Designing a nanobody against an actinomycete antibiotic biosynthesis monooxygenase

The chemical problem at this site is that greasy and charged groups share one small surface. Tryptophan, methionine and proline side chains lie among acidic and basic ones, on a patch assembled from helix, strand and loop. A binder has to cover the nonpolar parts without burying a polar group that has no partner.

The target is an antibiotic biosynthesis monooxygenase from Actinomycetes, possibly one domain of it: MTHGLVMKVPAPTEFYDALHTEVGRRSTGRADGLLLHVGRVTDEGFEVLEIWESKEKCDRFFAEVVWPAMDAVSGAHARRGEPVTMEFEPRGLIIPSAAIAV

The starting binder is a 121-residue nanobody (VHH): QVQLQESGGGLVQAGGSLRLSCAASGRSFPFYPFGWYRQAPGKERELVATISLGGKTDYADSVRGRFTIARDNAKNTVYLQMNSLNPEDTAVYYCNARSFFSSGGGGGEYWGQGTQVTVSS

Backbone model:
């Protein structure tokens, strides 16, 4: 079953960029099971929306790549507040140009 | 806000083992580094073990090689496996969480109520 998450992170775009770079380095640019990643800037920091093929693949990538990458960039420029992750089960995802319909 | 609840303490013979658990509430568990502290009667609270977001661990010299800290983000739980216990390990053990994004005062430091570990000779 596909798995969705929204992360709200109270940190500046410099932190997003540093984390993105470190995730890419650790994963060699691959994220098995990632169907969609969208980041947006907010007044409080940034938000990330992701859709995954399964919760298992999402959890594995976070455990093996994302959380270690966070440790490596720690001490960067968090602003205030606590980050929040909200999980959901997507009812559909259609990206015609990528031949994705789930 | 996170609330922490320790369990797994008790009375054990020297040389024995215990596993402590710290159940955490809230939606931010993966973003917290965690630690275990202990306080024996008449002594100051001391750090026992820490674990980072990515699973890096560190230990006080007095417990290194005997104690293992672990985290399970899926269960919102932190563990302390304590092996080869001796009477000097007798203390109240506390779970601690500290917000990774605490600059600016938004996140805090959180403590459980503690669980008693008593090691008899």
């Amino acid at each position: 079953m596909t798995h969705g998450l929204v992360m709200k992170v109270p940190a500046p775009t410099e932190f997003y960029d540093a984390l993105h770079t470190e995730v890419g380095r650790r994963s060699t640019g691959r994220a098995d099971g990632l169907l969609l990643h969208v980041g947006r800037v907010t007044d409080e920091g940034f938000e990330v929306l992701e859709i995954w093929e399964s919760k298992e693949k999402c959890d594995r990538f976070f455990a093996e790549v994302v959380w270690p990458a966070m440790d490596a960039v720690s001490g960067a420029h968090a602003r205030r507040g606590e980050p929040v992750t909200m999980e959901f089960e997507p009812r559909g995802l259609i990206i015609p140009s990528a031949a994705i319909a789930v | 806000q996170v609330q922490l609840q320790e369990s797994g303490g008790g009375l054990v013979q020297a040389g024995g083992s215990l596993r402590l658990s710290c159940a955490a509430s809230g939606r931010s568990f993966p973003f917290y580094p965690f630690g275990w502290y202990r306080q024996a009667p008449g002594k100051e609270r001391e750090l026992v073990a820490t674990i980072s977001l990515g699973g890096k661990t560190d230990y006080a010299d007095s417990v290194r090689g005997r104690f293992t800290i672990a985290r399970d983000n899926a269960k919102n739980t932190v563990y302390l496996q304590m092996n080869s216990l001796n009477p000097e390990d007798t203390a109240v053990y506390y779970c601690n969480a500290r917000s990774f994004f605490s600059s600016g005062g938004g996140g805090g430091e959180y403590w459980g109520q503690g669980t008693q570990v008593t090691v008899s000779s």

Numbering runs sequentially along each chain, so these are not standard antibody numbers. Every structure and every effect on binding here is computed, and none is measured.

In the starting model, the binder's P30, F31 and L53 gather around the target's W67, while F31, L53, F100 and F101 all contact the target's M70. The binder's S52 and the backbone of L53 and G54 hydrogen bond to the target's D71, and the binder's Y32 and Y110 do the same with the target's E82. Each mutant below adds one substitution to the working design, meaning the best one up to that point, and is compared with it.

The S103K variant, in CDR3, is one to drop, as it is predicted to bind the target worse. The serine only grazes the target's A78, and with lysine the model cannot place the binder reliably. A long cation near the target's R79 could be unwelcome, but such a faint original contact explains little.

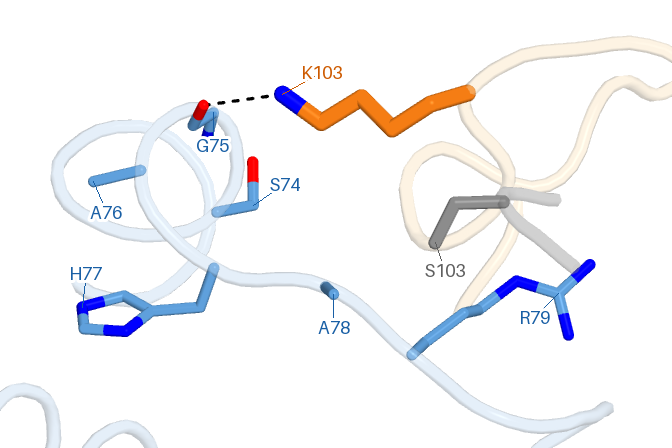
S103K is shown with target residues S74 through R79, with the old side chain in gray, the new one in orange and the target's residues in blue. Here and below, any dashes link polar atoms that lie close in one sampled model; a bond that most other predictions lack is treated as absent in the text.

Binding-wise, the S52A variant is predicted to be impaired. This CDR2 serine hydrogen bonds to the target's D71, and alanine is the same residue minus the hydroxyl. No dependable pose emerges, but so small a change suggests that the hydroxyl itself matters. S52 stays.

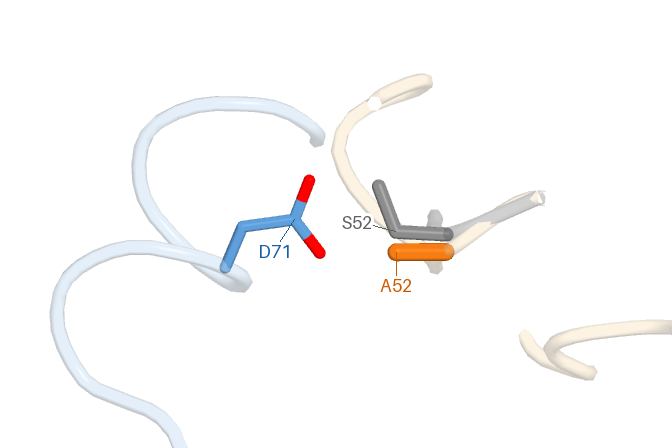
S52A, laid onto the earlier design's pose, is shown with the target's D71.

What is modeled next is G54Y, also in CDR2, and it appears to impair binding. Glycine hydrogen bonds to the target's D71 through its backbone, and the tyrosine mutant has no trustworthy placement. A bulky ring probably crowds a loop that has to approach the target's helix closely, so the glycine is kept.

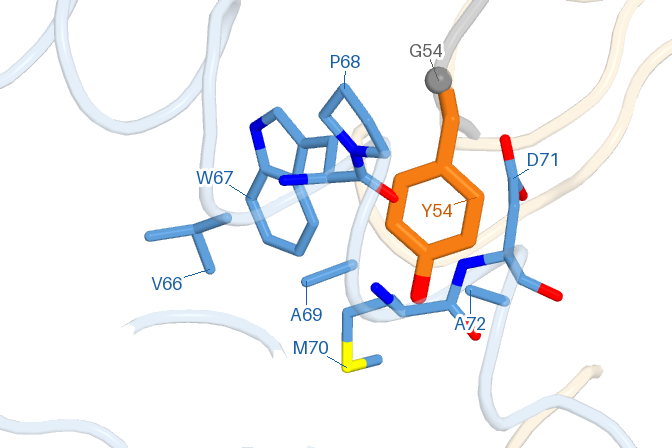
G54Y, laid onto the earlier design's pose, is shown with target residues V66 through A72, including D71.

The L53Q variant is another CDR2 change, and it is dropped for weaker predicted binding. Leucine rests against the target's W67 and M70 while its backbone bonds to D71. With glutamine the pose is uncertain. The likely cost is putting a polar amide where a hydrocarbon covers two nonpolar side chains.

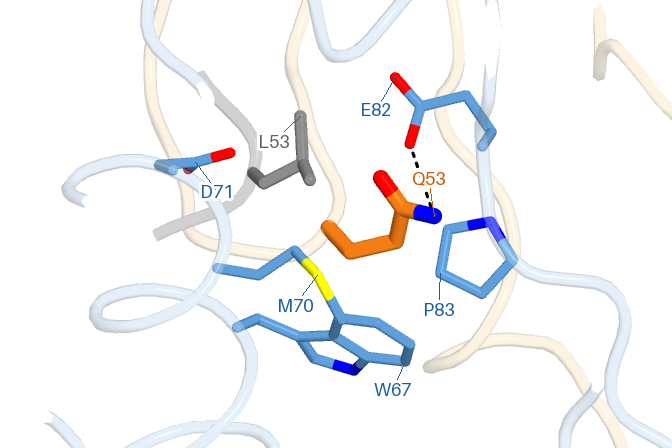
L53Q is shown with the target's W67, M70, D71, E82 and P83.

For F100L in CDR3, predicted binding is about unchanged. Phenylalanine lies against the target's M70 and S74, and the leucine mutant is not placed firmly enough to read its contacts. The tie hints that the aromatic ring contributes nothing special, and the working design stays as it is.

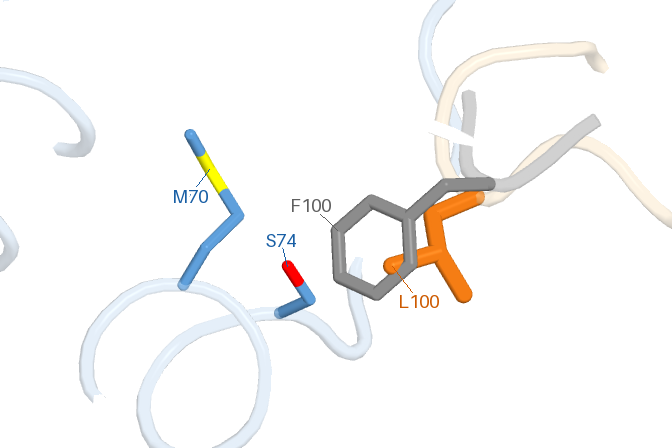
F100L is shown with the target's M70 and S74.

Modeling F100D at the same position appears to enhance binding. Aspartate gives up the ring's contacts with the target's M70 and S74 and forms a salt bridge with R79. Nearby, the binder's F31 gains the target's M7, and the binder's F101 gains G81 while losing F15. The charge pair is the likeliest source of the gain, which would also explain why swapping one hydrophobe for another achieves nothing. D100 enters the working design.

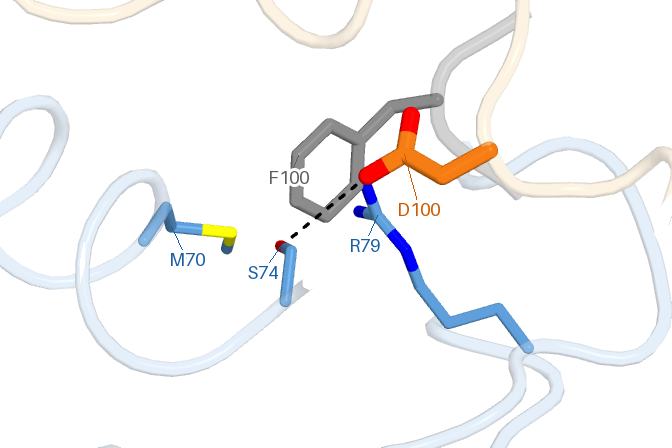
F100D is shown with the target's M70, S74 and R79.

The F101T variant, next door in CDR3, is a drop, with far worse predicted binding. In the working design this phenylalanine spreads across the target's R79, G81, E82 and P83. Threonine leaves the model without a settled pose, presumably because a short, partly polar side chain cannot cover that stretch of loop.

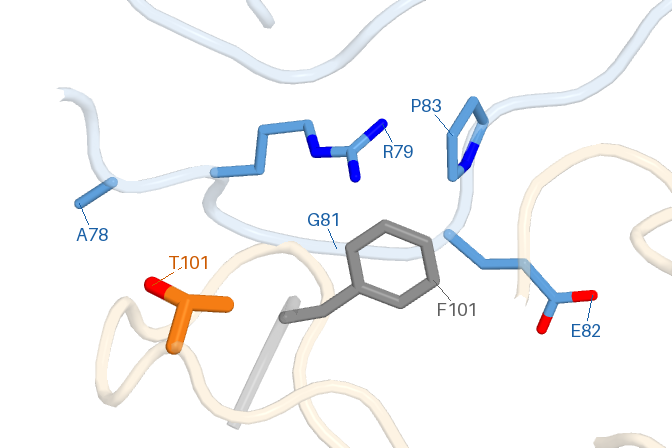
F101T, laid onto the earlier design's pose, is shown with the target's A78, R79, G81, E82 and P83.

Binding-wise, D100I comes out impaired in the prediction. Isoleucine cannot make the aspartate's salt bridge to the target's R79, and the binder's position becomes uncertain. With phenylalanine, leucine and isoleucine all trailing aspartate, this position seems to want charge more than nonpolar bulk. D100 is retained.

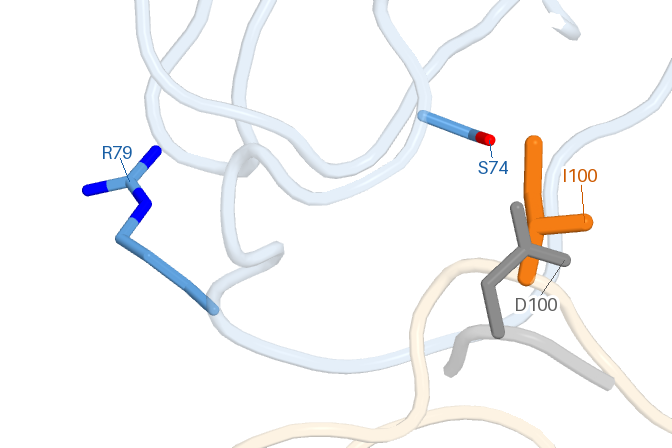
D100I is shown with the target's S74 and R79.

The next substitution modeled is F31V in CDR1, and it appears to impair binding severely. The phenylalanine touches the target's M7, W67, M70 and P83, linking strand, helix and loop with one ring. No reliable pose is found for valine. It is hydrophobic too, so the inference is that this spot needs the ring's reach and shape as well. F31 stays.

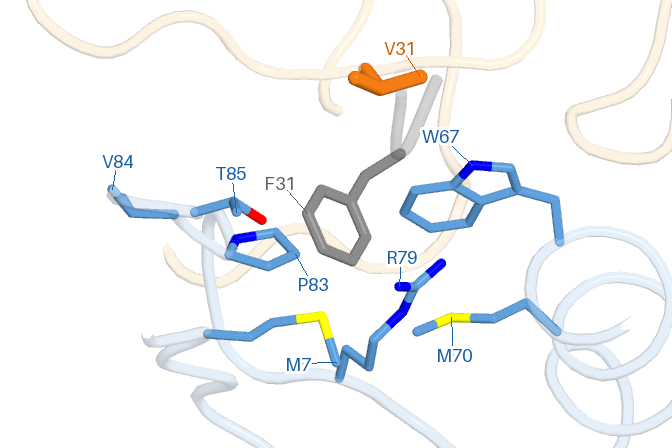
F31V, laid onto the earlier design's pose, is shown with target residues including M7, W67, M70 and P83.

The F101Y variant is predicted to bind far worse and is dropped. Tyrosine adds just a hydroxyl to the ring that lies along the target's R79, G81, E82 and P83, yet the model no longer settles on a complex. The hydroxyl may be hard to fit or costly to strip of water, though there are no dependable contacts to confirm either.

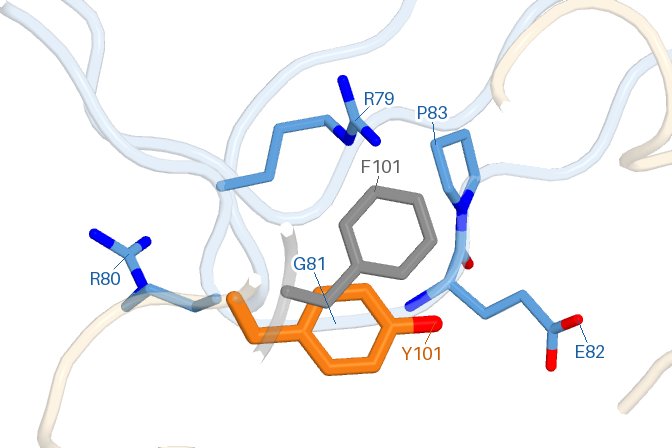
F101Y is shown with target residues R79 through P83.

With S52E in CDR2, computed binding is greatly impaired. The serine's hydrogen bond partner is the target's D71, so glutamate replaces a small donor with a longer side chain of the same charge as that partner. The pose is unresolved, but repulsion and crowding are plausible. Alanine and glutamate both lack the hydroxyl, and S52 is kept over both.

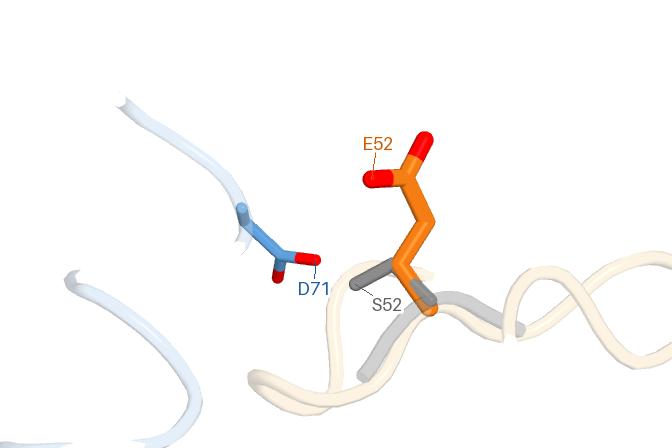
S52E, laid onto the earlier design's pose, is shown with the target's D71.

What is modeled in this case is R27G in CDR1, and it appears to enhance binding. The arginine, which reaches the target's T85 and M86 in the starting model, leans on V84 in the working design. Glycine merely brushes the target's E82, but the binder's S28 gains a backbone hydrogen bond to E82 as the binder's Q1 loses one. Glycine's flexibility may let the loop settle into a better position. G27 joins D100 in the working design.

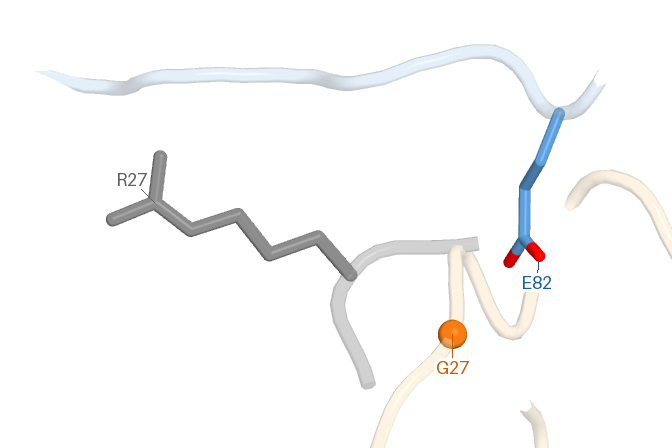
R27G is shown with the target's E82, with the old binder laid onto the new pose.

The G27A variant is a drop, expected to bind the target worse. Alanine makes no lasting contact in place of glycine's light touch on the target's E82, and the backbone bond from the binder's S28 to E82 disappears. Since a single methyl is enough to lose that bond, glycine's advantage over both alanine and arginine probably lies in the backbone shapes it allows.

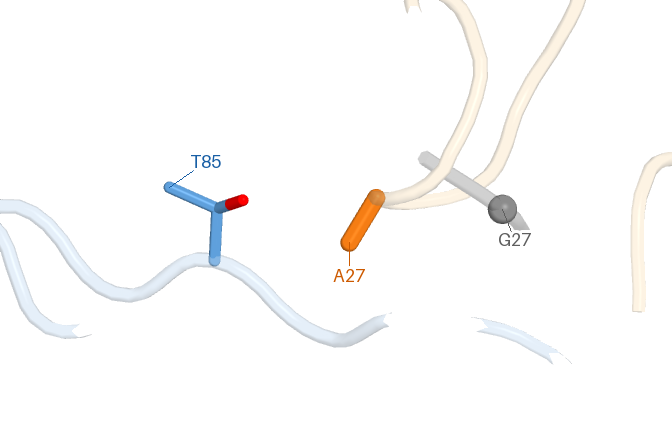
G27A is shown with the target's T85, with the old binder laid onto the new pose.

Binding-wise, the P33Y variant in CDR1 is predicted to be greatly improved. Proline has no consistent contact with the target, whereas tyrosine reaches S74 and hydrogen bonds to it. CDR3 adjusts as well: the binder's D100 now also nestles against the target's R79, and the binder's F101 trades G81 and E82 for V9 and P10. The gain probably reflects both the new bond and a more nonpolar seat for F101, and one mutant cannot separate the two. Y33 is carried forward with G27 and D100.

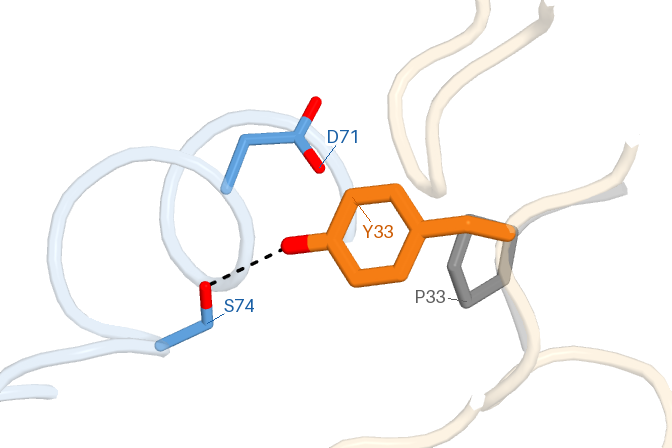
P33Y is shown with the target's D71 and S74.

Modeling L53T in CDR2 appears to impair binding severely. Threonine keeps the backbone bond to the target's D71 and even adds another hydrogen bond to it. However, leucine's contacts with the target's W67 and M70 are gone, and the binder's F101 also loses M70. As with glutamine, polarity seems a poor trade for nonpolar cover here, so L53 stays.

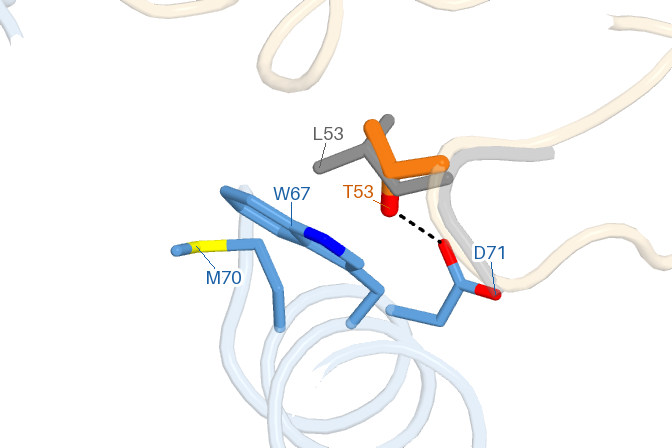
L53T is shown with the target's W67, M70 and D71.

The F101Y variant, now made on the design carrying G27 and Y33, is predicted to bind worse and is dropped. Phenylalanine here contacts the target's V9, P10, F15, M70, R79 and P83. Tyrosine lies along R79, G81, E82 and P83 instead and hydrogen bonds to E82, while the binder's D100 loses its close packing with R79. The hydroxyl seems to steer the ring out of a nonpolar pocket, at a cost the new bond does not repay.

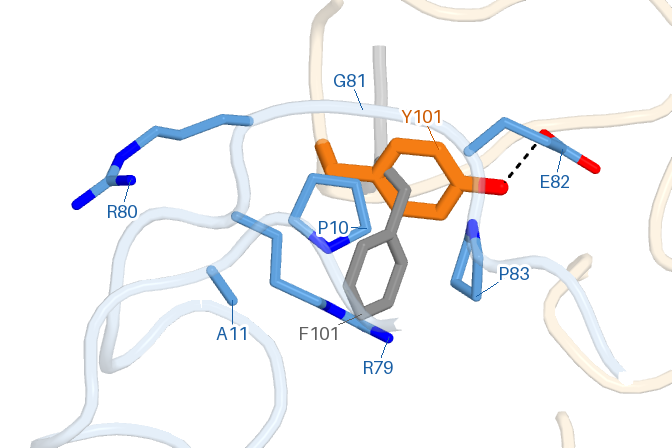
F101Y is shown with target residues P10, A11 and R79 through P83.

For L53F, predicted binding is greatly impaired. Phenylalanine keeps the backbone bond to the target's D71 and the contact with M70, but it leaves W67 for D71 and S74. The binder's Y33 also loses its hydrogen bond to S74. The larger ring appears to intrude on its neighbor, so being hydrophobic is not enough, and leucine is retained.

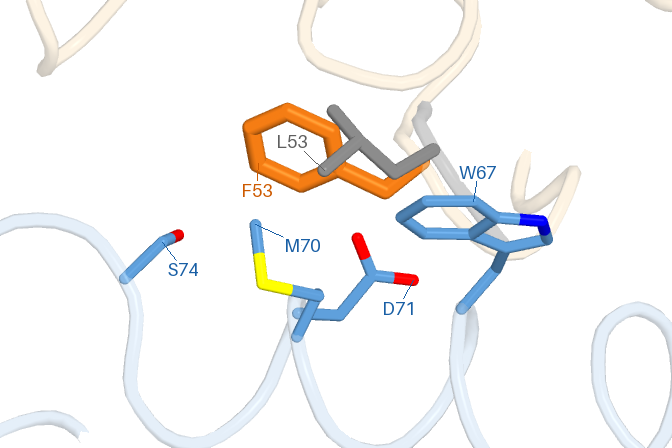
L53F is shown with the target's W67, M70, D71 and S74.

What is modeled here is Y32N in CDR1, and it appears to weaken binding greatly. Tyrosine both lies against the target's E82 and hydrogen bonds to it, and with asparagine no credible pose is obtained. Asparagine can donate a hydrogen bond, but it probably lacks the length and flat surface to do both jobs. Y32 stays.

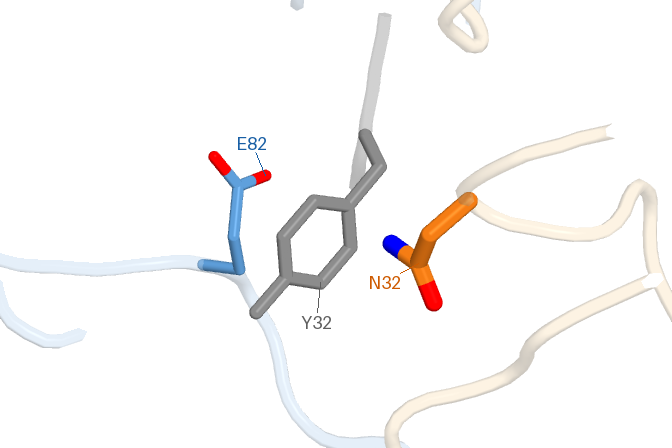
Y32N is shown with the target's E82.

The best design overall carries R27G, P33Y and F100D. It is predicted to bind far better than the starting nanobody, although its modeled interface is only moderately confident.

Its sequence is: QVQLQESGGGLVQAGGSLRLSCAASGGSFPFYYFGWYRQAPGKERELVATISLGGKTDYADSVRGRFTIARDNAKNTVYLQMNSLNPEDTAVYYCNARSDFSSGGGGGEYWGQGTQVTVSS

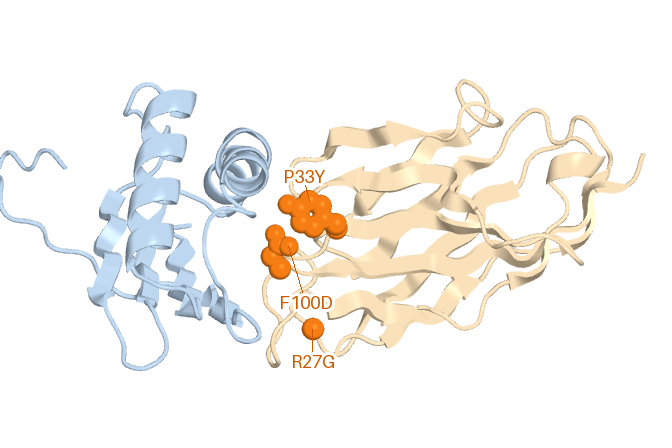
The whole final complex is shown with the target in pale blue, the binder in pale orange and the side chains that differ from the start as orange spheres.

For this target, the predictions favor a closely fitted nonpolar center. On the binder, that means phenylalanine at 31 against the target's M7, W67, M70 and P83, phenylalanine at 101 against V9, P10, F15, M70, R79 and P83, and leucine at 53 over W67 and M70. Around that center they favor a matched partner for each polar group. The binder's S52 and the backbone at 53 and 54 serve the target's D71, while the binder's Y32 and the S28 backbone serve E82. The binder's Y33 bonds to the target's S74, and the binder's D100 pairs with R79 and also bonds to S74. Glycine is preferred at binder positions 27 and 54, probably for backbone freedom and close approach.

The predictions argue against shrinking the binder's aromatics at 31, 32 or 101, adding a hydroxyl at 101, or making 53 polar or bulkier. They also disfavor a hydrophobe at 100, lysine at 103 and losing the hydroxyl at 52, especially to an acid facing the target's D71. In these models, an extra hydrogen bond does not pay when it comes at the expense of the nonpolar center.